# A nanobody against a NifX-family protein

The target is a predicted Fe-Mo cluster-binding protein of the NifX family, from Bacillota.

Target sequence: MRVGFASTDGIVINEHFGHAKYWEIYDIGTELSLVETRMVRAGCNCHDPSLFEEMLNVLSDCKALFVSKIGKEAAQFVAQKGIRIFEAAGDIEEIGRVIIEQEILDEVT

Starting nanobody sequence: QVQLVESGGGLVQAEGSLRLSCLVSGDDSDPVHMGWYRQAPGKQREFVARIFKDGRTQYADSVRGRFTISKDNSKKTLYLQMGSLQPEDTAVYYCRLLDDDDYWGQGTQVTVSS

Predicted starting complex, target first:
Amino acid sequence: MRVGFASTDGIVINEHFGHAKYWEIYDIGTELSLVETRMVRAGCNCHDPSLFEEMLNVLSDCKALFVSKIGKEAAQFVAQKGIRIFEAAGDIEEIGRVIIEQEILDEVT
Amino acid sequence: QVQLVESGGGLVQAEGSLRLSCLVSGDDSDPVHMGWYRQAPGKQREFVARIFKDGRTQYADSVRGRFTISKDNSKKTLYLQMGSLQPEDTAVYYCRLLDDDDYWGQGTQVTVSS
């Protein structure tokens, strides 16, 4: 399962969805494996709904996104694309282990 | 403005070693992280290794234990020491530097023969 973490430093989840420029893409199985860091253009952080569409196209292979904060309208937009959205903050590797151990993303079977 | 220039690639026998270098020139004095990616013919570019500002490292599973990333801040150079090389390590290797902007080098070819 592929997921994205909004991060300015690649270490912690620390960005609001609307301001997130860099996304840490991980594959989650029995372990957490980095795929790559993806960049979304800074203009995609604007309030234009078509820019949200462009951002989600870059993240279209992700089943879940993790951000420090997201507004209600943006969360509904993400959910309409079939992507689960979570608010979390803290160390990506630590949160990734919790996701695996508690099977947070496995419920959809 | 930052520029990245890779060097140290070449032809090497399987089980051999190479050391790649990436010279950083320009005004970037505080990158968030630096790293190496690679792209084999007909494949997507893939992550290899990265080093963070605090010295913490991450590696792709395929290279863990065989490759070592390091940096020398006084020389503004990022290194990738590659050991136990196999033919599947054949690729163009790219240096990446990430701060406010995303910078890539031109790439250096590594070819591992059997």

The site centers on target strands bearing Tyr22, Glu24, Tyr26 and Ser33 through Met39. Around them lie loop residues, including Asp9, Gly10, Ile11, Lys21 and Asp91, and Glu93 in a helix. Numbering is sequential along each chain, without an antibody scheme, and every edited residue belongs to the nanobody. All structures and binding outcomes here are computed predictions, not measurements.

## Glutamine in place of Asp102

This variant is one to drop: it is predicted to bind far worse than the starting design. Asp102, in CDR3, lies against target Met39. Glutamine is longer and uncharged, but the model finds no dependable pose for it, so the cause is unclear.

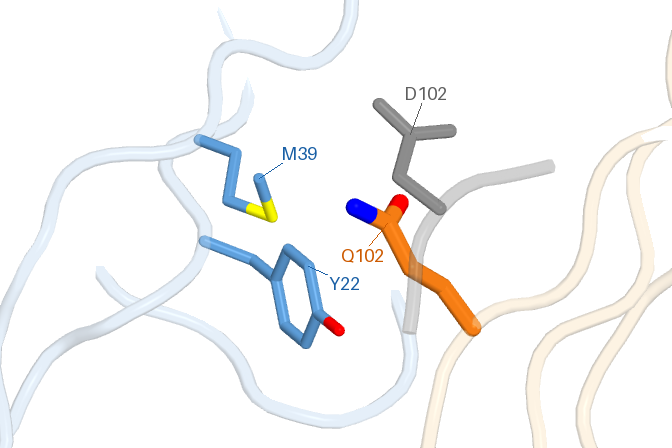
Glutamine in place of Asp102 near target Tyr22 and Met39, with the old side chain gray, the new one orange and target residues blue. Dashes in these pictures mark polar contacts in a single prediction; the text goes by what most predictions agree on, which may be fewer bonds.

## Tyrosine in place of Asp54, asparagine in place of Leu98 and Asp100

Predicted binding after these edits is far weaker. Asp54, in CDR2, grazes target Ile11. In CDR3, Leu98 rests against target Tyr22 and Thr37, while the Asp100 backbone hydrogen-bonds to target Lys21 and Tyr22. Losing leucine's nonpolar surface may hurt, but the pose is uncertain and no edit is isolated.

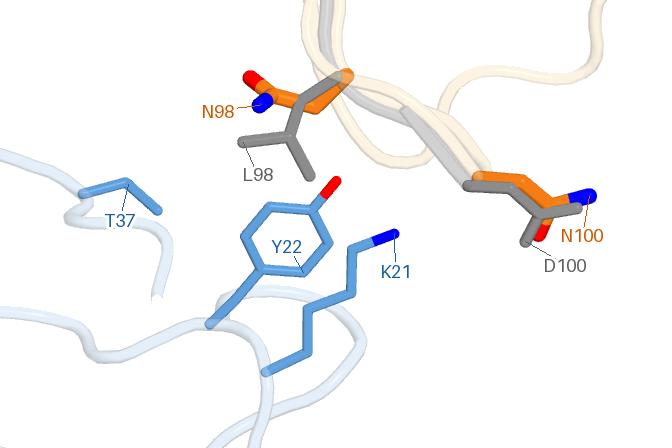
Asparagine in place of Leu98 and Asp100, overlaid on the earlier pose, with target Lys21, Tyr22 and Thr37.

## Phenylalanine in place of Val32, serine in place of His33

These CDR1 edits push predicted binding sharply downward. Val32 touches target Asp9, and His33 skims target Asp9, Glu24 and Thr37. A bulky ring at 32 might crowd the target loop, though without a reliable pose either edit could be responsible.

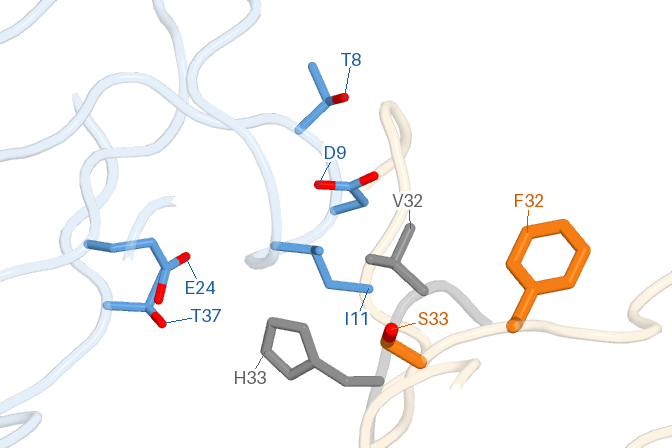
Phenylalanine in place of Val32 and serine in place of His33, near target Asp9, Glu24 and Thr37.

## Asparagine in place of Asp101

Taken alone, this variant may well bind as tightly as the starting design, according to the model. Position 101 exchanges faint contact with target Lys21 and Tyr22 for faint contact with target Met39, which nanobody Asp102 releases. Its charge appears dispensable, and the starting design remains the current lead.

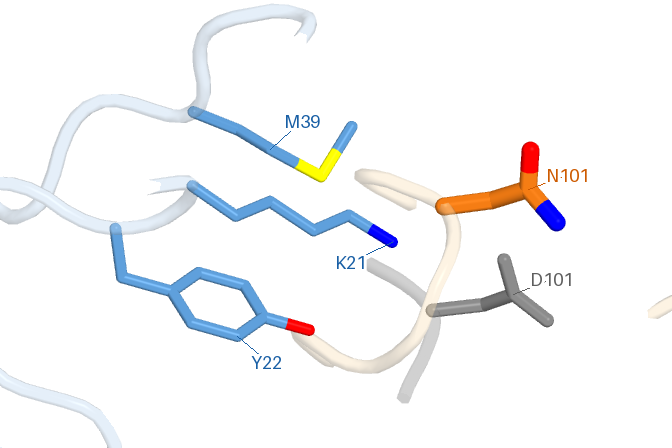
Asparagine in place of Asp101, with target Lys21, Tyr22 and Met39.

## Serine in place of Arg96

The serine variant is rejected, with far worse predicted binding. Arg96, at the base of CDR3, hydrogen-bonds to the backbone of target Thr37. Serine is probably too short to do so, and no convincing pose emerges.

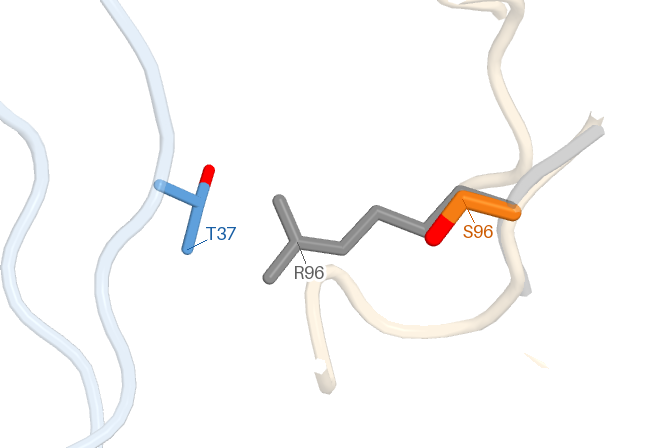
Serine in place of Arg96, overlaid on the earlier pose, with target Thr37.

## Alanine in place of Val32

Modeled binding after this edit is stronger, and the candidate becomes the current lead. Alanine touches target Asp9 just as valine does, so the contacts do not explain the gain. A smaller side chain may fit more easily there, consistent with the earlier phenylalanine result.

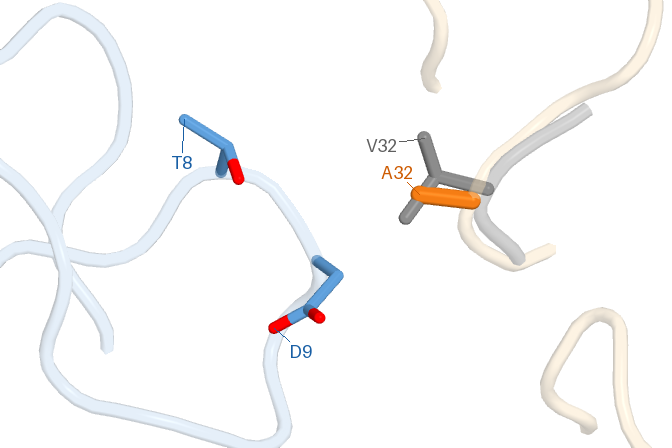
Alanine in place of Val32, beside target Thr8 and Asp9.

## Threonine in place of Arg96, valine in place of Asp99

This pair drives predicted binding far below the current lead. Arg96 both touches and hydrogen-bonds to target Thr37, whereas Asp99 only brushes target Tyr22. The pose is unresolved, but since serine alone at 96 is damaging, losing arginine's reach is the likelier cause.

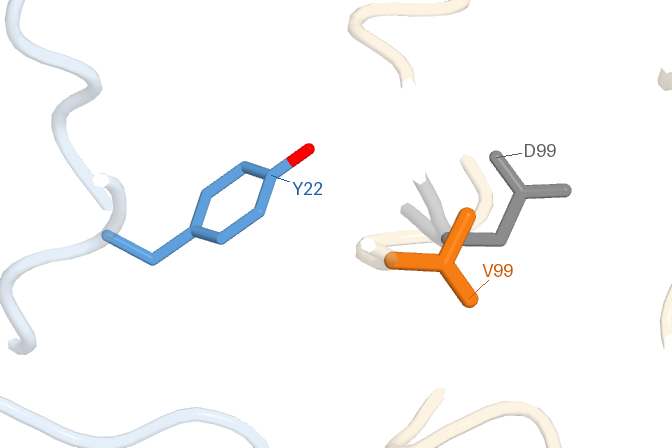
Valine in place of Asp99, near target Tyr22.

## Glutamine in place of Asp102, with Ala32 present

This candidate is expected to bind far less tightly than the current lead. The edit again alters the residue against target Met39 and leaves no trustworthy pose. Ala32 does not compensate.

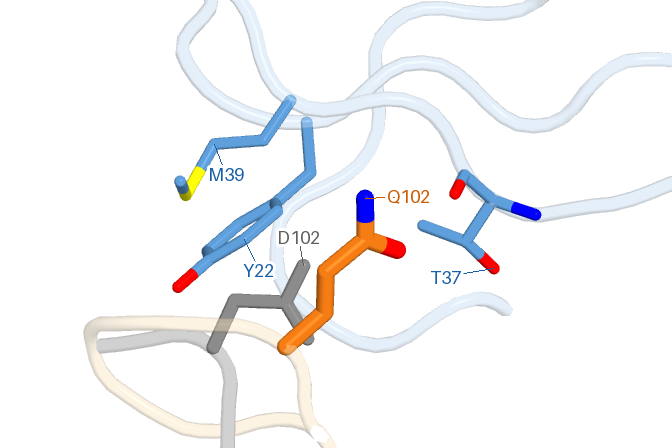
Glutamine in place of Asp102, with target Tyr22, Thr37 and Met39.

## Leucine in place of Phe52, asparagine in place of Asp54

This CDR2 variant is a keeper, predicted to bind better, and both edits enter the current lead. Leucine preserves phenylalanine's contact with target Gly10 and Ile11. Asn54 settles against Ile11, which aspartate only grazes, while nanobody Arg56 gives up that contact and lies closer against target Glu93. A neutral amide may suit the nonpolar isoleucine better than a carboxylate does, although the two edits cannot be separated.

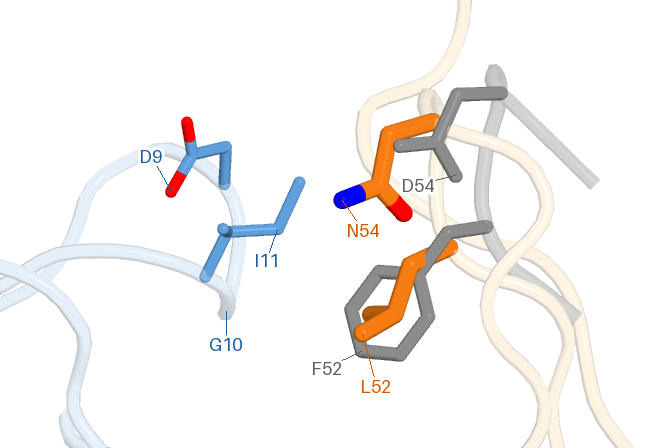
Leucine in place of Phe52 and asparagine in place of Asp54, beside target Asp9, Gly10 and Ile11.

## Serine in place of Arg50, asparagine in place of Gln58

Computed binding after these CDR2 edits is far weaker. Arg50 forms a salt bridge with target Glu24, hydrogen-bonds to target Thr37 and lies along target Leu34; serine retains only a slight touch on Leu34. Asn58 keeps glutamine's contact with Leu34 but loses its hydrogen bonds to target Tyr26 and Glu93. Nanobody His33 gains contact with target Asp9, apparently too little to offset two shortened side chains.

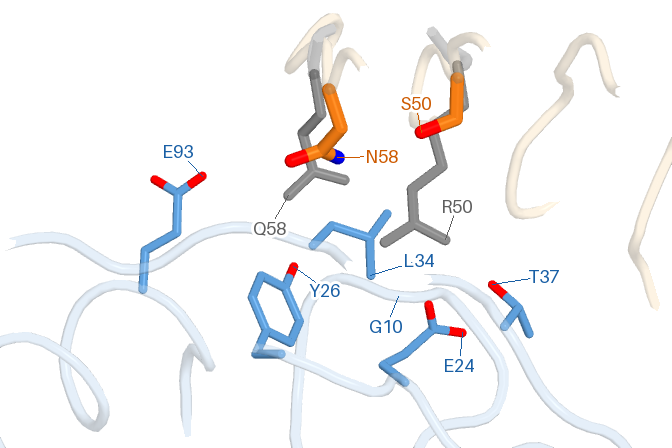
Serine in place of Arg50 and asparagine in place of Gln58, with target Glu24, Tyr26, Leu34, Thr37 and Glu93.

## Histidine in place of Arg50, isoleucine in place of Arg56, threonine in place of Arg96

Together, these edits send predicted binding steeply downward. They remove the arginines that pair with target Glu24 (Arg50), with target Asp91 and Glu93 (Arg56), and with the target Thr37 backbone (Arg96). No credible pose remains. Losing so much positive charge plausibly matters at this acidic site, but the individual costs are unknown.

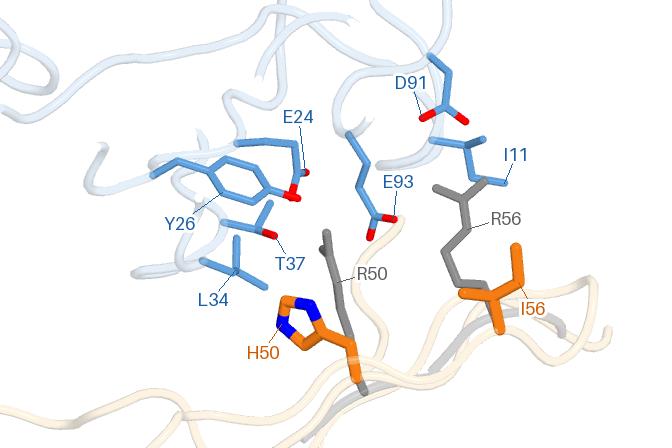
Histidine in place of Arg50 and isoleucine in place of Arg56, overlaid on the earlier pose, with target Glu24, Asp91 and Glu93.

## Isoleucine in place of Asp102

On its own, this variant is predicted to bind less tightly than the current lead. Isoleucine leans on target Tyr22 instead of Met39. Nanobody Tyr37, in the framework, loses its contact with target Glu36 and its hydrogen bond to the target Thr37 backbone, and nanobody Leu98 also leaves Thr37. The new nonpolar contact seems to cost the fit along the strand.

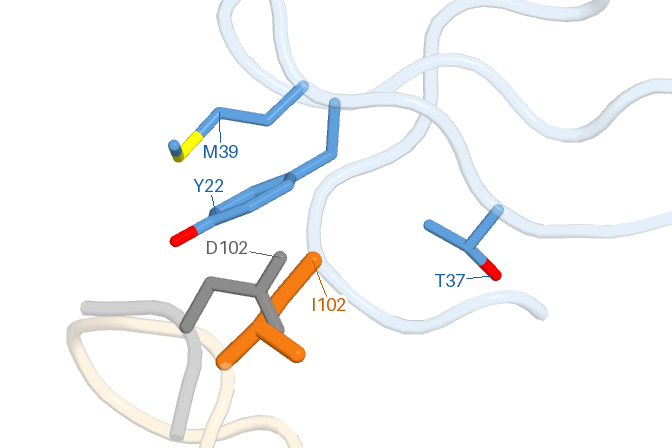
Isoleucine in place of Asp102, with target Tyr22, Thr37 and Met39.

## Isoleucine in place of Leu98, glutamine in place of Asp99, asparagine in place of Asp101

This CDR3 variant is predicted to bind better, and all three edits carry forward. Ile98 maintains contact with target Tyr22 and Thr37. Gln99 has no persistent target contact, whereas the Asp99 backbone hydrogen-bonds to Tyr22. Asn101 gives up the salt bridge that Asp101 makes with target Lys21 in the preceding lead.

These losses do not explain a gain. The loop may sit differently, since the backbone of nanobody Asp102 now bonds to Tyr22. Shedding negative charge may also suit the acidic target, though asparagine at 101 alone made no predicted difference earlier.

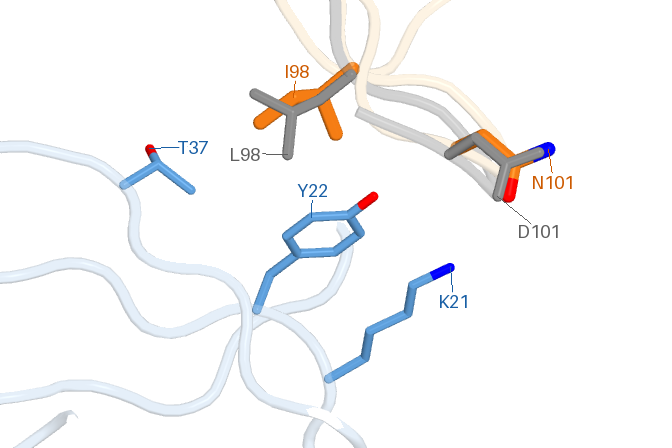
Isoleucine in place of Leu98 and asparagine in place of Asp101, with target Lys21, Tyr22 and Thr37.

## Aspartate in place of Asn101, glutamine in place of Asp102

Predicted binding after these edits is about the same, so the current lead stands. Asp101 restores the salt bridge with target Lys21. Gln102 keeps aspartate's contact and backbone hydrogen bond with target Tyr22 and also reaches target Met39. Glutamine's earlier penalty is absent, suggesting that it depends on the surrounding sequence.

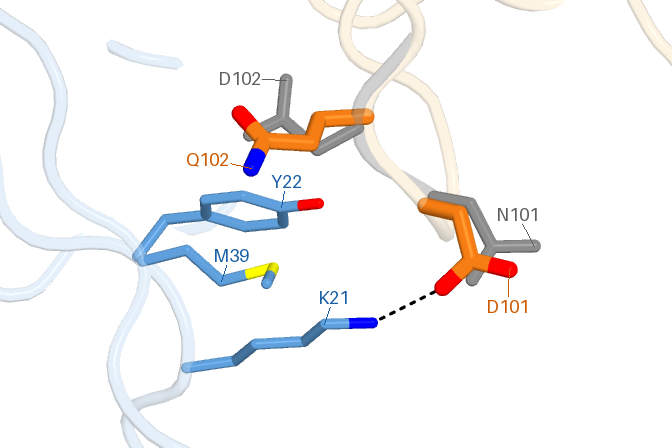
Aspartate in place of Asn101 and glutamine in place of Asp102, with target Lys21, Tyr22 and Met39.

## Glutamine in place of His33, arginine in place of Lys53, glutamine in place of Asp102

These edits move modeled binding essentially nowhere and are not kept. Gln33 hydrogen-bonds to target Thr37, which histidine simply touches. Arg53, in CDR2, skims target Asp9 as well as the Ile11 that lysine brushes. Gln102 keeps the backbone bond to target Tyr22 but leans on Met39 instead, and nanobody Asn101 gains a hydrogen bond to target Lys21. The new bonds may merely replace bonds to water.

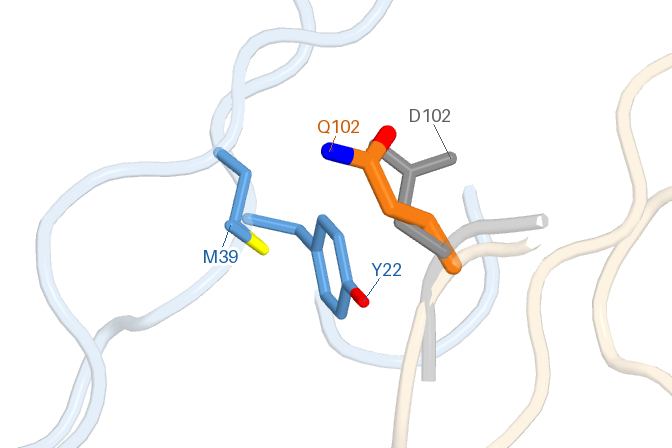
Glutamine in place of Asp102, beside target Tyr22 and Met39.

## Arginine in place of Lys53, aspartate in place of Asn101

This variant is expected to bind about as tightly as the current lead, which stays. Arg53 again only grazes target Asp9 and Ile11, and Asp101 turns a faint contact with target Lys21 into a salt bridge. If that ion pair is exposed to solvent, it would be expected to contribute little.

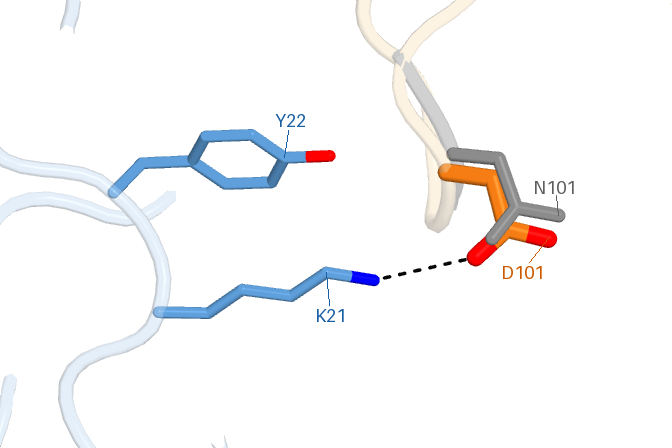
Aspartate in place of Asn101, near target Lys21 and Tyr22.

## Glutamate in place of Gln99, aspartate in place of Asn101, glutamine in place of Asp102

This variant shows no clear predicted gain or loss and is set aside. Glu99, like glutamine, makes no lasting target contact. Asp101 pairs with target Lys21, and Gln102 holds target Tyr22 while adding Met39. The added negative charge is tolerated, which argues against net charge alone explaining the earlier CDR3 gain.

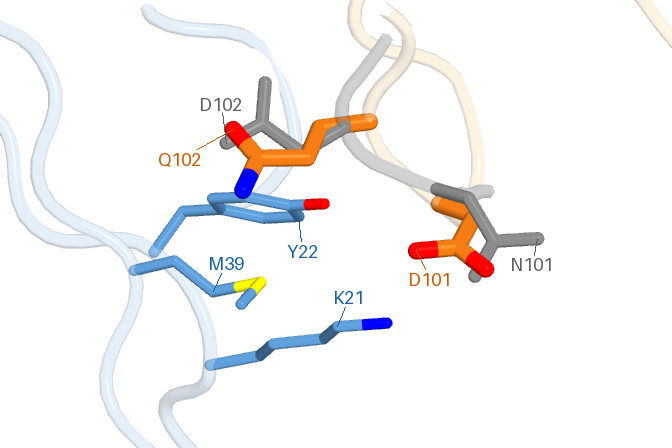
Aspartate in place of Asn101 and glutamine in place of Asp102, shown with target Lys21, Tyr22 and Met39.

## The resulting design and what the target wants

The best design carries Ala32, Leu52, Asn54, Ile98, Gln99 and Asn101. It is predicted to bind far better than the starting nanobody, with a confidently modeled interface.

Final sequence: QVQLVESGGGLVQAEGSLRLSCLVSGDDSDPAHMGWYRQAPGKQREFVARILKNGRTQYADSVRGRFTISKDNSKKTLYLQMGSLQPEDTAVYYCRLIQDNDYWGQGTQVTVSS

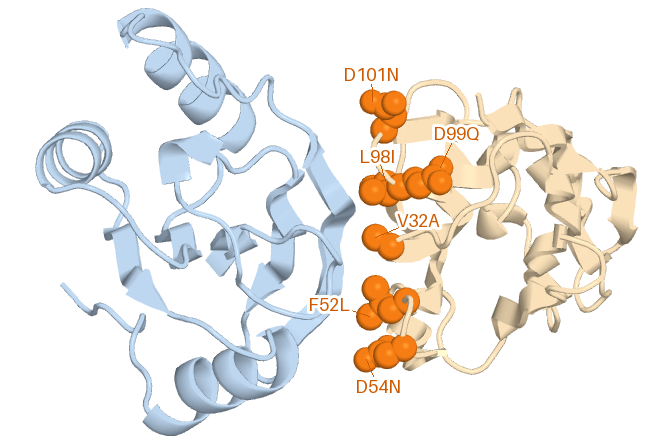
The final complex, with the target pale blue, the nanobody pale orange and side chains that differ from the start as orange spheres.

The predictions favor long, polar side chains at the core: Arg50 for target Glu24 and Thr37, Arg56 for target Asp91 and Glu93, Gln58 for target Tyr26 and Glu93, and Arg96 for the target Thr37 backbone. Every candidate that shortens one fares far worse, though only position 96 is tested alone. Nanobody framework residues Tyr37 and Phe47, never edited, support this core along target Leu34, Glu36 and Thr37.

Around it, the models prefer a small residue at 32 beside target Asp9, leucine at 52 together with a neutral amide at 54 against target Ile11, and a branched nonpolar residue at 98 against target Tyr22 and Thr37. Positions 33, 53, 99 and 101 accept some polar alternatives without predicted benefit. Aspartate is the safest choice at 102, where glutamine is tolerated only alongside the later CDR2 and CDR3 edits. The predictions argue against isoleucine at 102, against shortening the core arginines and, more tentatively, against bulk at 32 or a polar residue at 98.